Client: A loop tyrosine sits among the charged residues of the site on my target, a type II toxin-antitoxin system RelE/ParE family toxin from Zymomonas mobilis.

The target is: MILEGIDYPKGYEKRIKKELSELPKKIMEDAVIDFKRIKRGKDPYDFKPMSIIGTGVKEIRLKEKSGAYRIIYTANFADKIYILHSFQKKTEQTDKRNIDLARKRFKAISA

My starting nanobody is: QVQLQESGGGLVQPGGSLRLSCAASGTTLRNRSLGWYRQAPGKERELVASISRRGDTDYAESVEGRFTISRDNVKNTLYLQMNSLKPEDTAMYYCRDFNSGSWGQGTQVTVSS

Predicted starting complex, target first:
Amino acid sequence: MILEGIDYPKGYEKRIKKELSELPKKIMEDAVIDFKRIKRGKDPYDFKPMSIIGTGVKEIRLKEKSGAYRIIYTANFADKIYILHSFQKKTEQTDKRNIDLARKRFKAISA
Amino acid sequence: QVQLQESGGGLVQPGGSLRLSCAASGTTLRNRSLGWYRQAPGKERELVASISRRGDTDYAESVEGRFTISRDNVKNTLYLQMNSLKPEDTAMYYCRDFNSGSWGQGTQVTVSS
Repeated sequence: MILEGIDYPKGYEKRIKKELSELPKKIMEDAVIDFKRIKRGKDPYDFKPMSIIGTGVKEIRLKEKSGAYRIIYTANFADKIYILHSFQKKTEQTDKRNIDLARKRFKAISA
Repeated sequence: QVQLQESGGGLVQPGGSLRLSCAASGTTLRNRSLGWYRQAPGKERELVASISRRGDTDYAESVEGRFTISRDNVKNTLYLQMNSLKPEDTAMYYCRDFNSGSWGQGTQVTVSS
């Protein structure tokens, strides 16, 4: 299952697509629904603003019996939707590594 | 523990109407994103209607103009009003809370002449 109409920061497309391919089928089905809303200028059904990564960056929150998953994205660039990072959330604590990686990729949009 | 229970399904003639209900326990539906899915035999389940925590609604193209999703926060119940029903609407209908990922057990809707 492939998300249509998504852009990726330069140099990170293959890596981010690999991260997305590791999401469970049920999580990807939910992600597709959320991105259809995002393409229409609406918010995902369950998300957190992530301004620490960049203006307009949001974290989609997805949950199934297999665990909790996150997709970090922004739609704040010239009508484009960029996915920056996806991962399984392993703990309740904020994972600085995931934030730092998403921030690095966010900066690559403008580089 | 979020528990969702659908009701209101049944057998109806084409052109008829049904109202599905989804009662929630273990949480309030206030400020939650919710949806109705359906699954016909041999098909993948599909989202037919949703209501976001802010109250904006979305519909699948096949049901737009005929189905209306709504929420009653006092009764803690999600509704799906289904009008102008067609045989193609025959399916098991499920409510879902997007925030917890929880599903109801389903209610059967059968549209047959």

Consultant: That is target Y45, numbering each chain sequentially rather than by an antibody scheme. Binder S33, S50 and F98 lie against it. Every structure and outcome here is computed, and none is measured in an assay. Each step mutates the parent, meaning the best binder so far.

Client: Predicted gain, loss or no change from S50T+D56S?

Consultant: A large loss. In the parent's CDR2, S50 hydrogen-bonds to target Y45, while D56 forms salt bridges with target R37 and K42. The variant has no reliable bound structure. Threonine's extra methyl may crowd the tyrosine, and serine gives up a complementary charge, but either could be responsible. The parent stays.

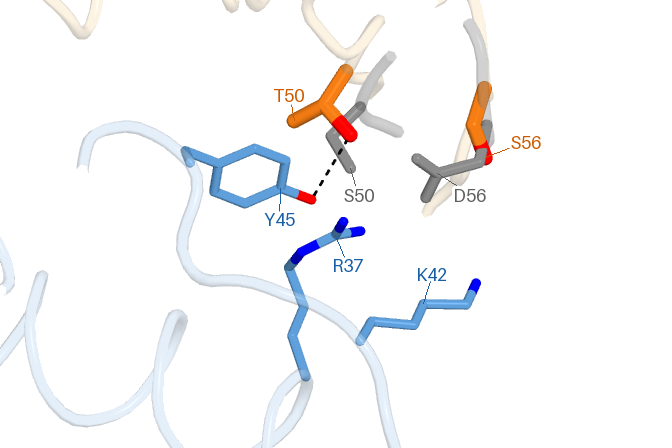
S50T+D56S, with old side chains in gray, new ones in orange, and target R37, K42 and Y45 in blue. The close-ups each come from a single predicted structure, whose polar contacts are dashed; the text goes by what most predictions agree on, which may be fewer bonds.

Client: Rate S33N+S100T as positive, negative or null for predicted affinity.

Consultant: Strongly negative, most likely. S33 in CDR1 rests against target Y45 and hydrogen-bonds to its backbone, whereas S100 in CDR3 only grazes target K63. The variant cannot be placed with confidence and is dropped. I suspect asparagine fits poorly beside the tyrosine, though this pair doesn't isolate it.

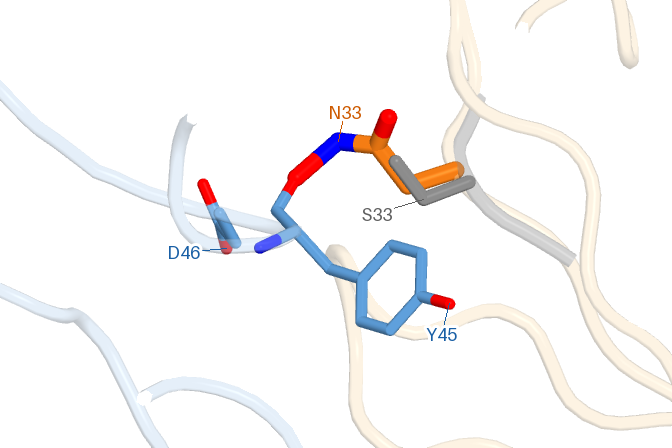
S33N beside target Y45 and D46.

Client: True or false: R54N+D58T is predicted to bind less tightly than the parent.

Consultant: True, far less tightly. In CDR2, R54 only brushes target D43, but D58 forms salt bridges with target R37, R40 and K42. No dependable complex emerges, plausibly because neutral threonine cannot balance that basic cluster. Neither mutation is kept.

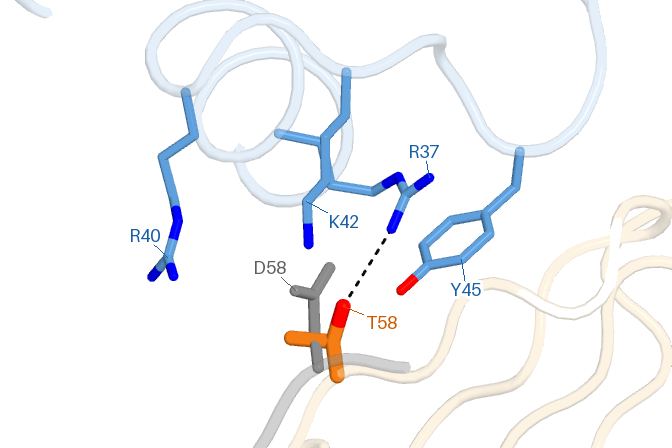
D58T with target R37, R40, K42 and Y45.

Client: Gain, loss or no change from R53K+R54N?

Consultant: No predicted change, so the parent stays. These CDR2 arginines lightly touch target F47 and D43, respectively, and their replacements make no lasting contact. Since R54N is tolerated here, D58T is the likelier cause of the previous loss.

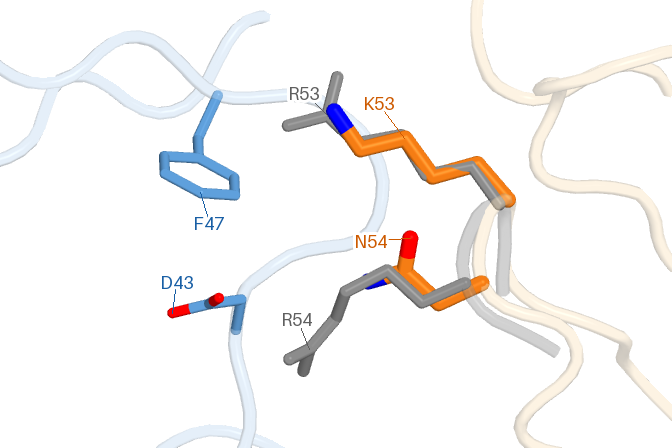
R53K+R54N with target D43 and F47.

Client: Is G101R positive, negative or null for affinity?

Consultant: Null, by the prediction. G101 in CDR3 has no regular partner. Arginine forms salt bridges with target D30 and D34, hydrogen-bonds to the backbone of target R61 and leans on K63. Meanwhile, binder framework L47 loses its packing against target I33, which may offset the additions. The parent is unchanged.

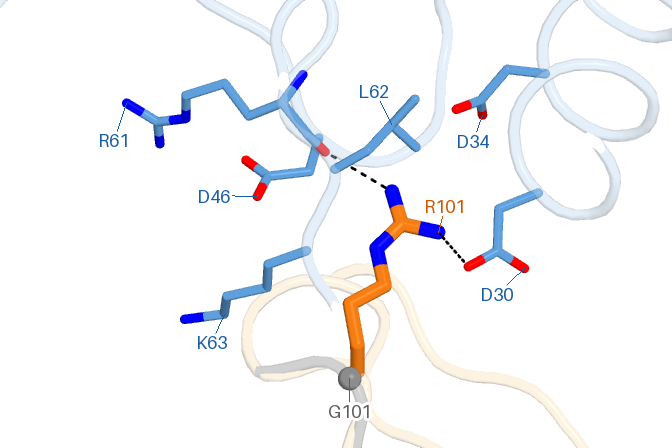
G101R with target D30, D34, R61 and K63.

Client: True or false: R54I+G101R binds less tightly than the parent.

Consultant: False; it is predicted to bind more tightly, and becomes the parent. Binder R101 pairs with target D30, hydrogen-bonds to the R61 backbone and lies along L62 and K63. Binder I54 loses the old arginine's faint touch on target D43 and finds no steady replacement. G101R alone makes no clear difference, so R54I appears to help in this combination, although its contacts don't explain how.

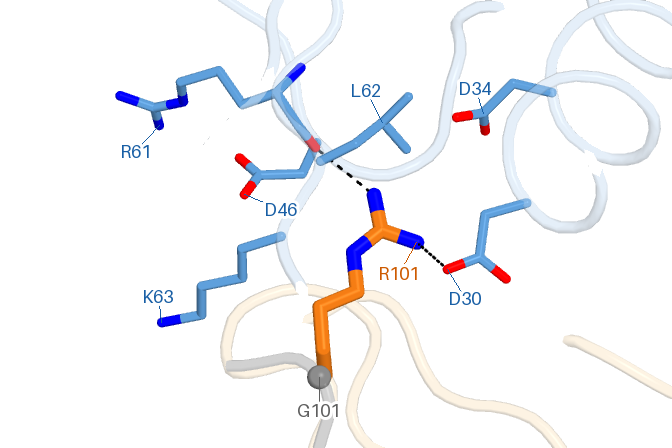
G101R with target D30, R61, L62 and K63.

Client: Gain, loss or no change from S100W?

Consultant: A large predicted loss, so S100 stays. That serine only skims target K63, yet with tryptophan the nanobody has no convincing placement. The large ring may collide with the target or reshape CDR3. A light contact need not mean spare room.

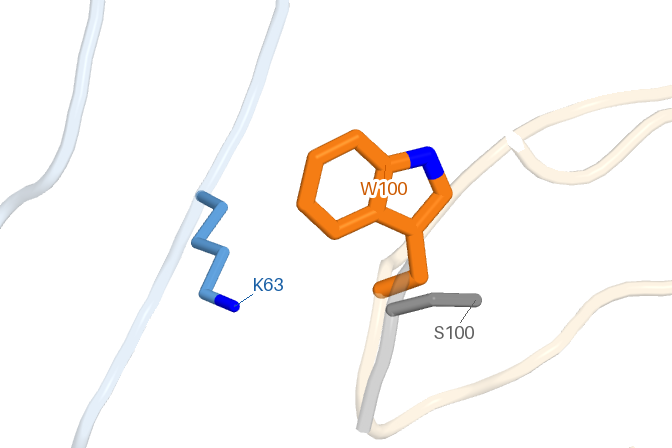
S100W near target K63.

Client: How would you rate R53M for predicted affinity?

Consultant: Null, most likely. The binder trades a glancing contact with target F47 for an equally faint one with Y45. Its positive charge here seems dispensable, but methionine offers no evident advantage, so the parent keeps R53.

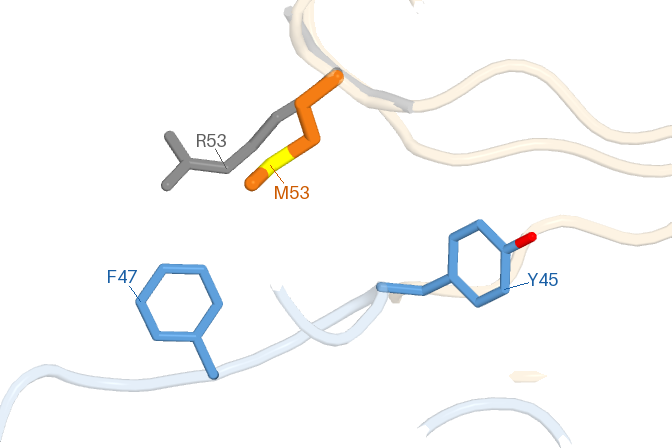
R53M with target Y45 and F47.

Client: True or false: R101K weakens binding relative to the parent.

Consultant: True, it is expected to bind less tightly. Lysine keeps the hydrogen bond to the target's R61 backbone and the packing against L62 and K63, but its salt bridge goes to target D46 instead of D30. Arginine's longer, forked side chain may better span the gap between D30 and that backbone. Charge alone seems insufficient, and R101 stays.

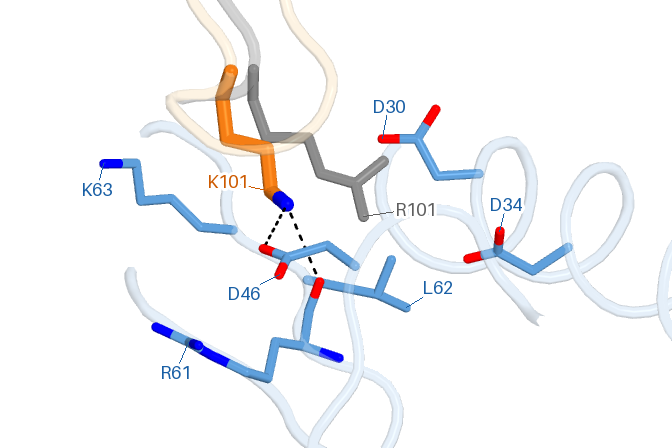
R101K with target D30, D46, R61, L62 and K63.

Client: Gain, loss or no change from R96Y?

Consultant: A predicted gain, giving a new parent. R96 in CDR3 has a salt bridge with target D30, which tyrosine hardly reaches, so the contacts don't account for the improvement. One possibility is that, with binder R101 also engaging D30, removing a nearby positive charge eases repulsion.

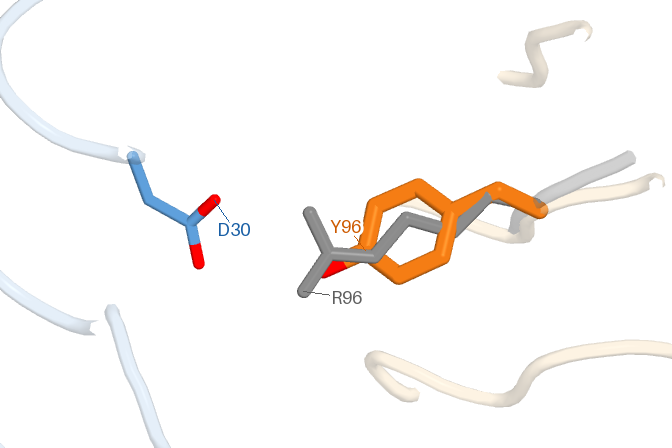
R96Y near target D30.

Client: Rate S33D as positive, negative or null for predicted affinity.

Consultant: Very negative, most likely, and it is discarded. Serine's small hydroxyl bonds to the backbone of target Y45, while the aspartate variant has no trustworthy bound arrangement. Added bulk could explain both this result and the earlier one involving asparagine. A negative charge near target D46 may add to the cost.

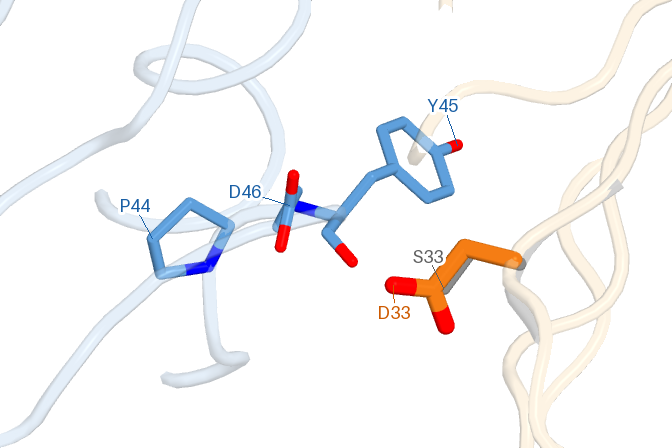
The S33D variant laid onto the parent's pose, with target P44, Y45 and D46.

Client: True or false: R30K+R101G binds less tightly than the parent.

Consultant: True, its modelled binding is weaker, so the parent stands. Binder position 30 in CDR1 has no consistent contact with either side chain. Glycine at 101 gives up target D30, R61 and L62 and only brushes K63. In the framework, binder E44 regains a salt bridge with target K25, and binder L47 again meets target I33, apparently without compensating. Losing R101 is the likelier cause, though it isn't isolated here.

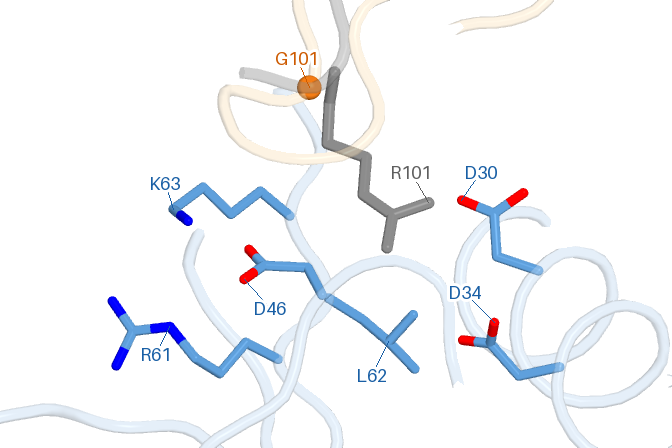
R101G with target D30, R61, L62 and K63.

Client: Gain, loss or no change from S50F?

Consultant: A large computed loss, and S50 is retained. Serine sits against target Y45 and hydrogen-bonds to it; with phenylalanine, the binding mode becomes uncertain. The ring lacks a hydroxyl and probably doesn't fit. Tight space would also be consistent with the loss involving S50T.

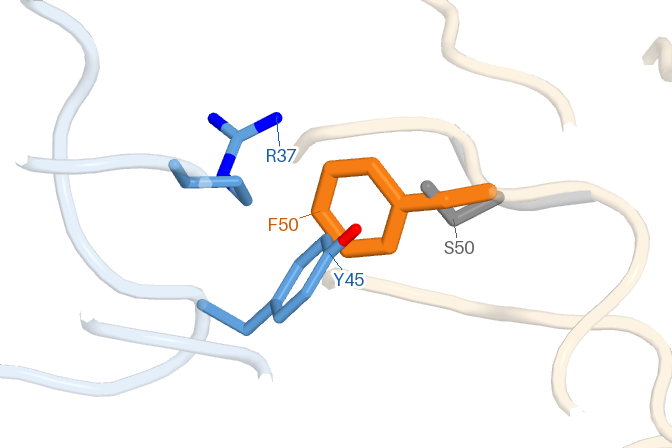
The S50F variant laid onto the parent's pose, with target R37 and Y45.

Client: Is S52N positive, negative or null for predicted affinity?

Consultant: Null, most likely. Serine and asparagine at this CDR2 position both just reach target R37, suggesting room for a slightly larger polar group but no reward for it. The mutation isn't carried forward.

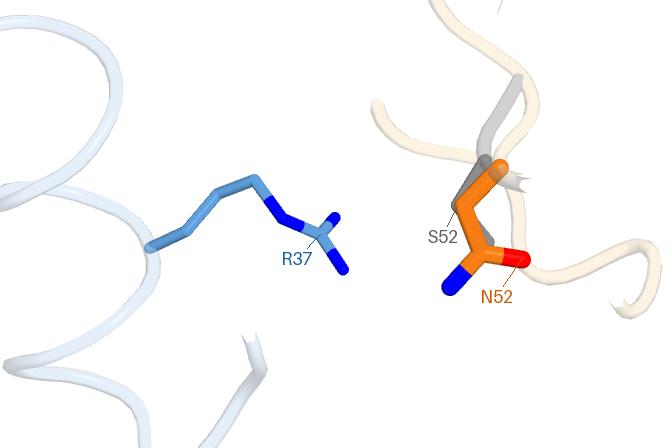
S52N near target R37.

Client: True or false: R53K alone binds less tightly than the parent.

Consultant: False; predicted binding is roughly equal. Lysine drops the marginal contact with target F47 and establishes no other. As with methionine, little seems to depend on this side chain, and the parent stays.

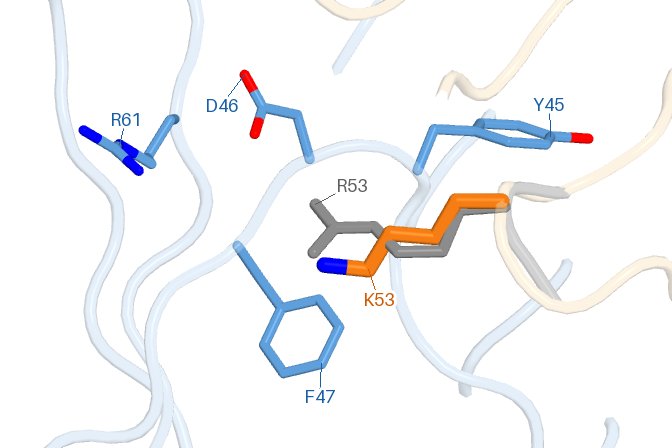
R53K with target Y45, D46, F47 and R61.

Client: Gain, loss or no change from N99H?

Consultant: A predicted gain, and it joins the parent. N99 in CDR3 hydrogen-bonds to target D46. Histidine preserves that bond and also packs against D46, so its polar ring may cover the aspartate more snugly.

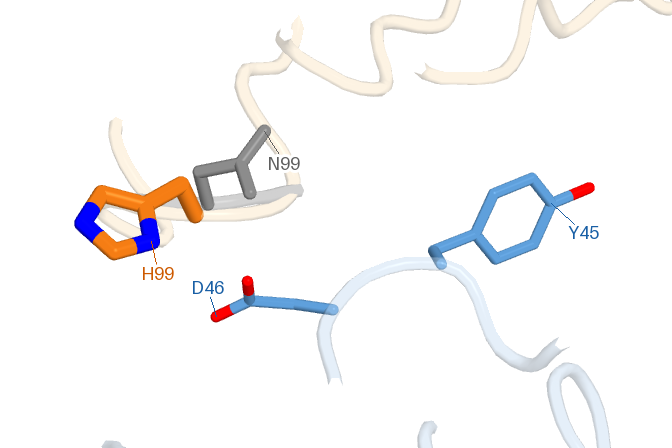
N99H beside target Y45 and D46.

Client: Rate S33H+F98P for predicted affinity.

Consultant: Strongly negative, most likely, so neither is kept. Binder S33 and F98 both press against target Y45, and the variant yields no credible complex. Histidine may be too large at 33, while proline removes an aromatic surface and constrains the CDR3 backbone. Their effects can't be separated.

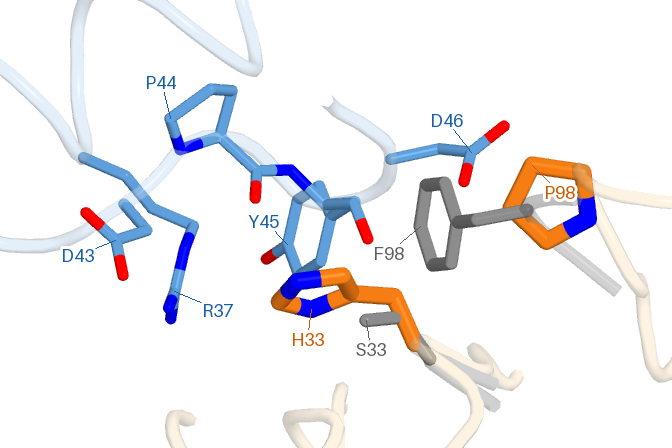
The S33H+F98P variant laid onto the parent's pose, with target R37, D43, P44, Y45 and D46.

Client: Which design comes out best overall?

Consultant: The one carrying R54I+R96Y+N99H+G101R. It is predicted to bind far better than the starting nanobody, with a confidently modelled interface.

Its sequence is: QVQLQESGGGLVQPGGSLRLSCAASGTTLRNRSLGWYRQAPGKERELVASISRIGDTDYAESVEGRFTISRDNVKNTLYLQMNSLKPEDTAMYYCYDFHSRSWGQGTQVTVSS

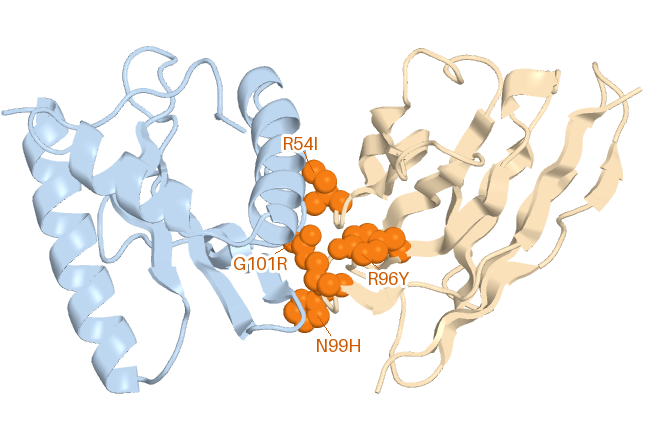
The final complex, with the target pale blue, the binder pale orange and side chains that differ from the start as orange spheres.

Client: What does this target want from a binder?

Consultant: The predictions favor surrounding target Y45 with small serines at binder positions 33 and 50 and an aromatic ring at 98. They also favor acidic residues at 56 and 58, facing the target's basic patch of R37, R40 and K42. The case for 56, 58 and 98 rests on contacts and paired mutations, so it is less direct.

In CDR3, they favor histidine at 99 against target D46, and arginine over lysine at 101, reaching target D30 and the strand from R61 to K63. With that arginine present, tyrosine at 96 and isoleucine at 54 do better than the original arginines, despite making little or no contact.

Binder positions 52 and 53 tolerate the substitutions tried. The predictions argue against enlarging the serines at 33 and 50, placing a bulky ring at 100, or removing the acids that face the basic patch.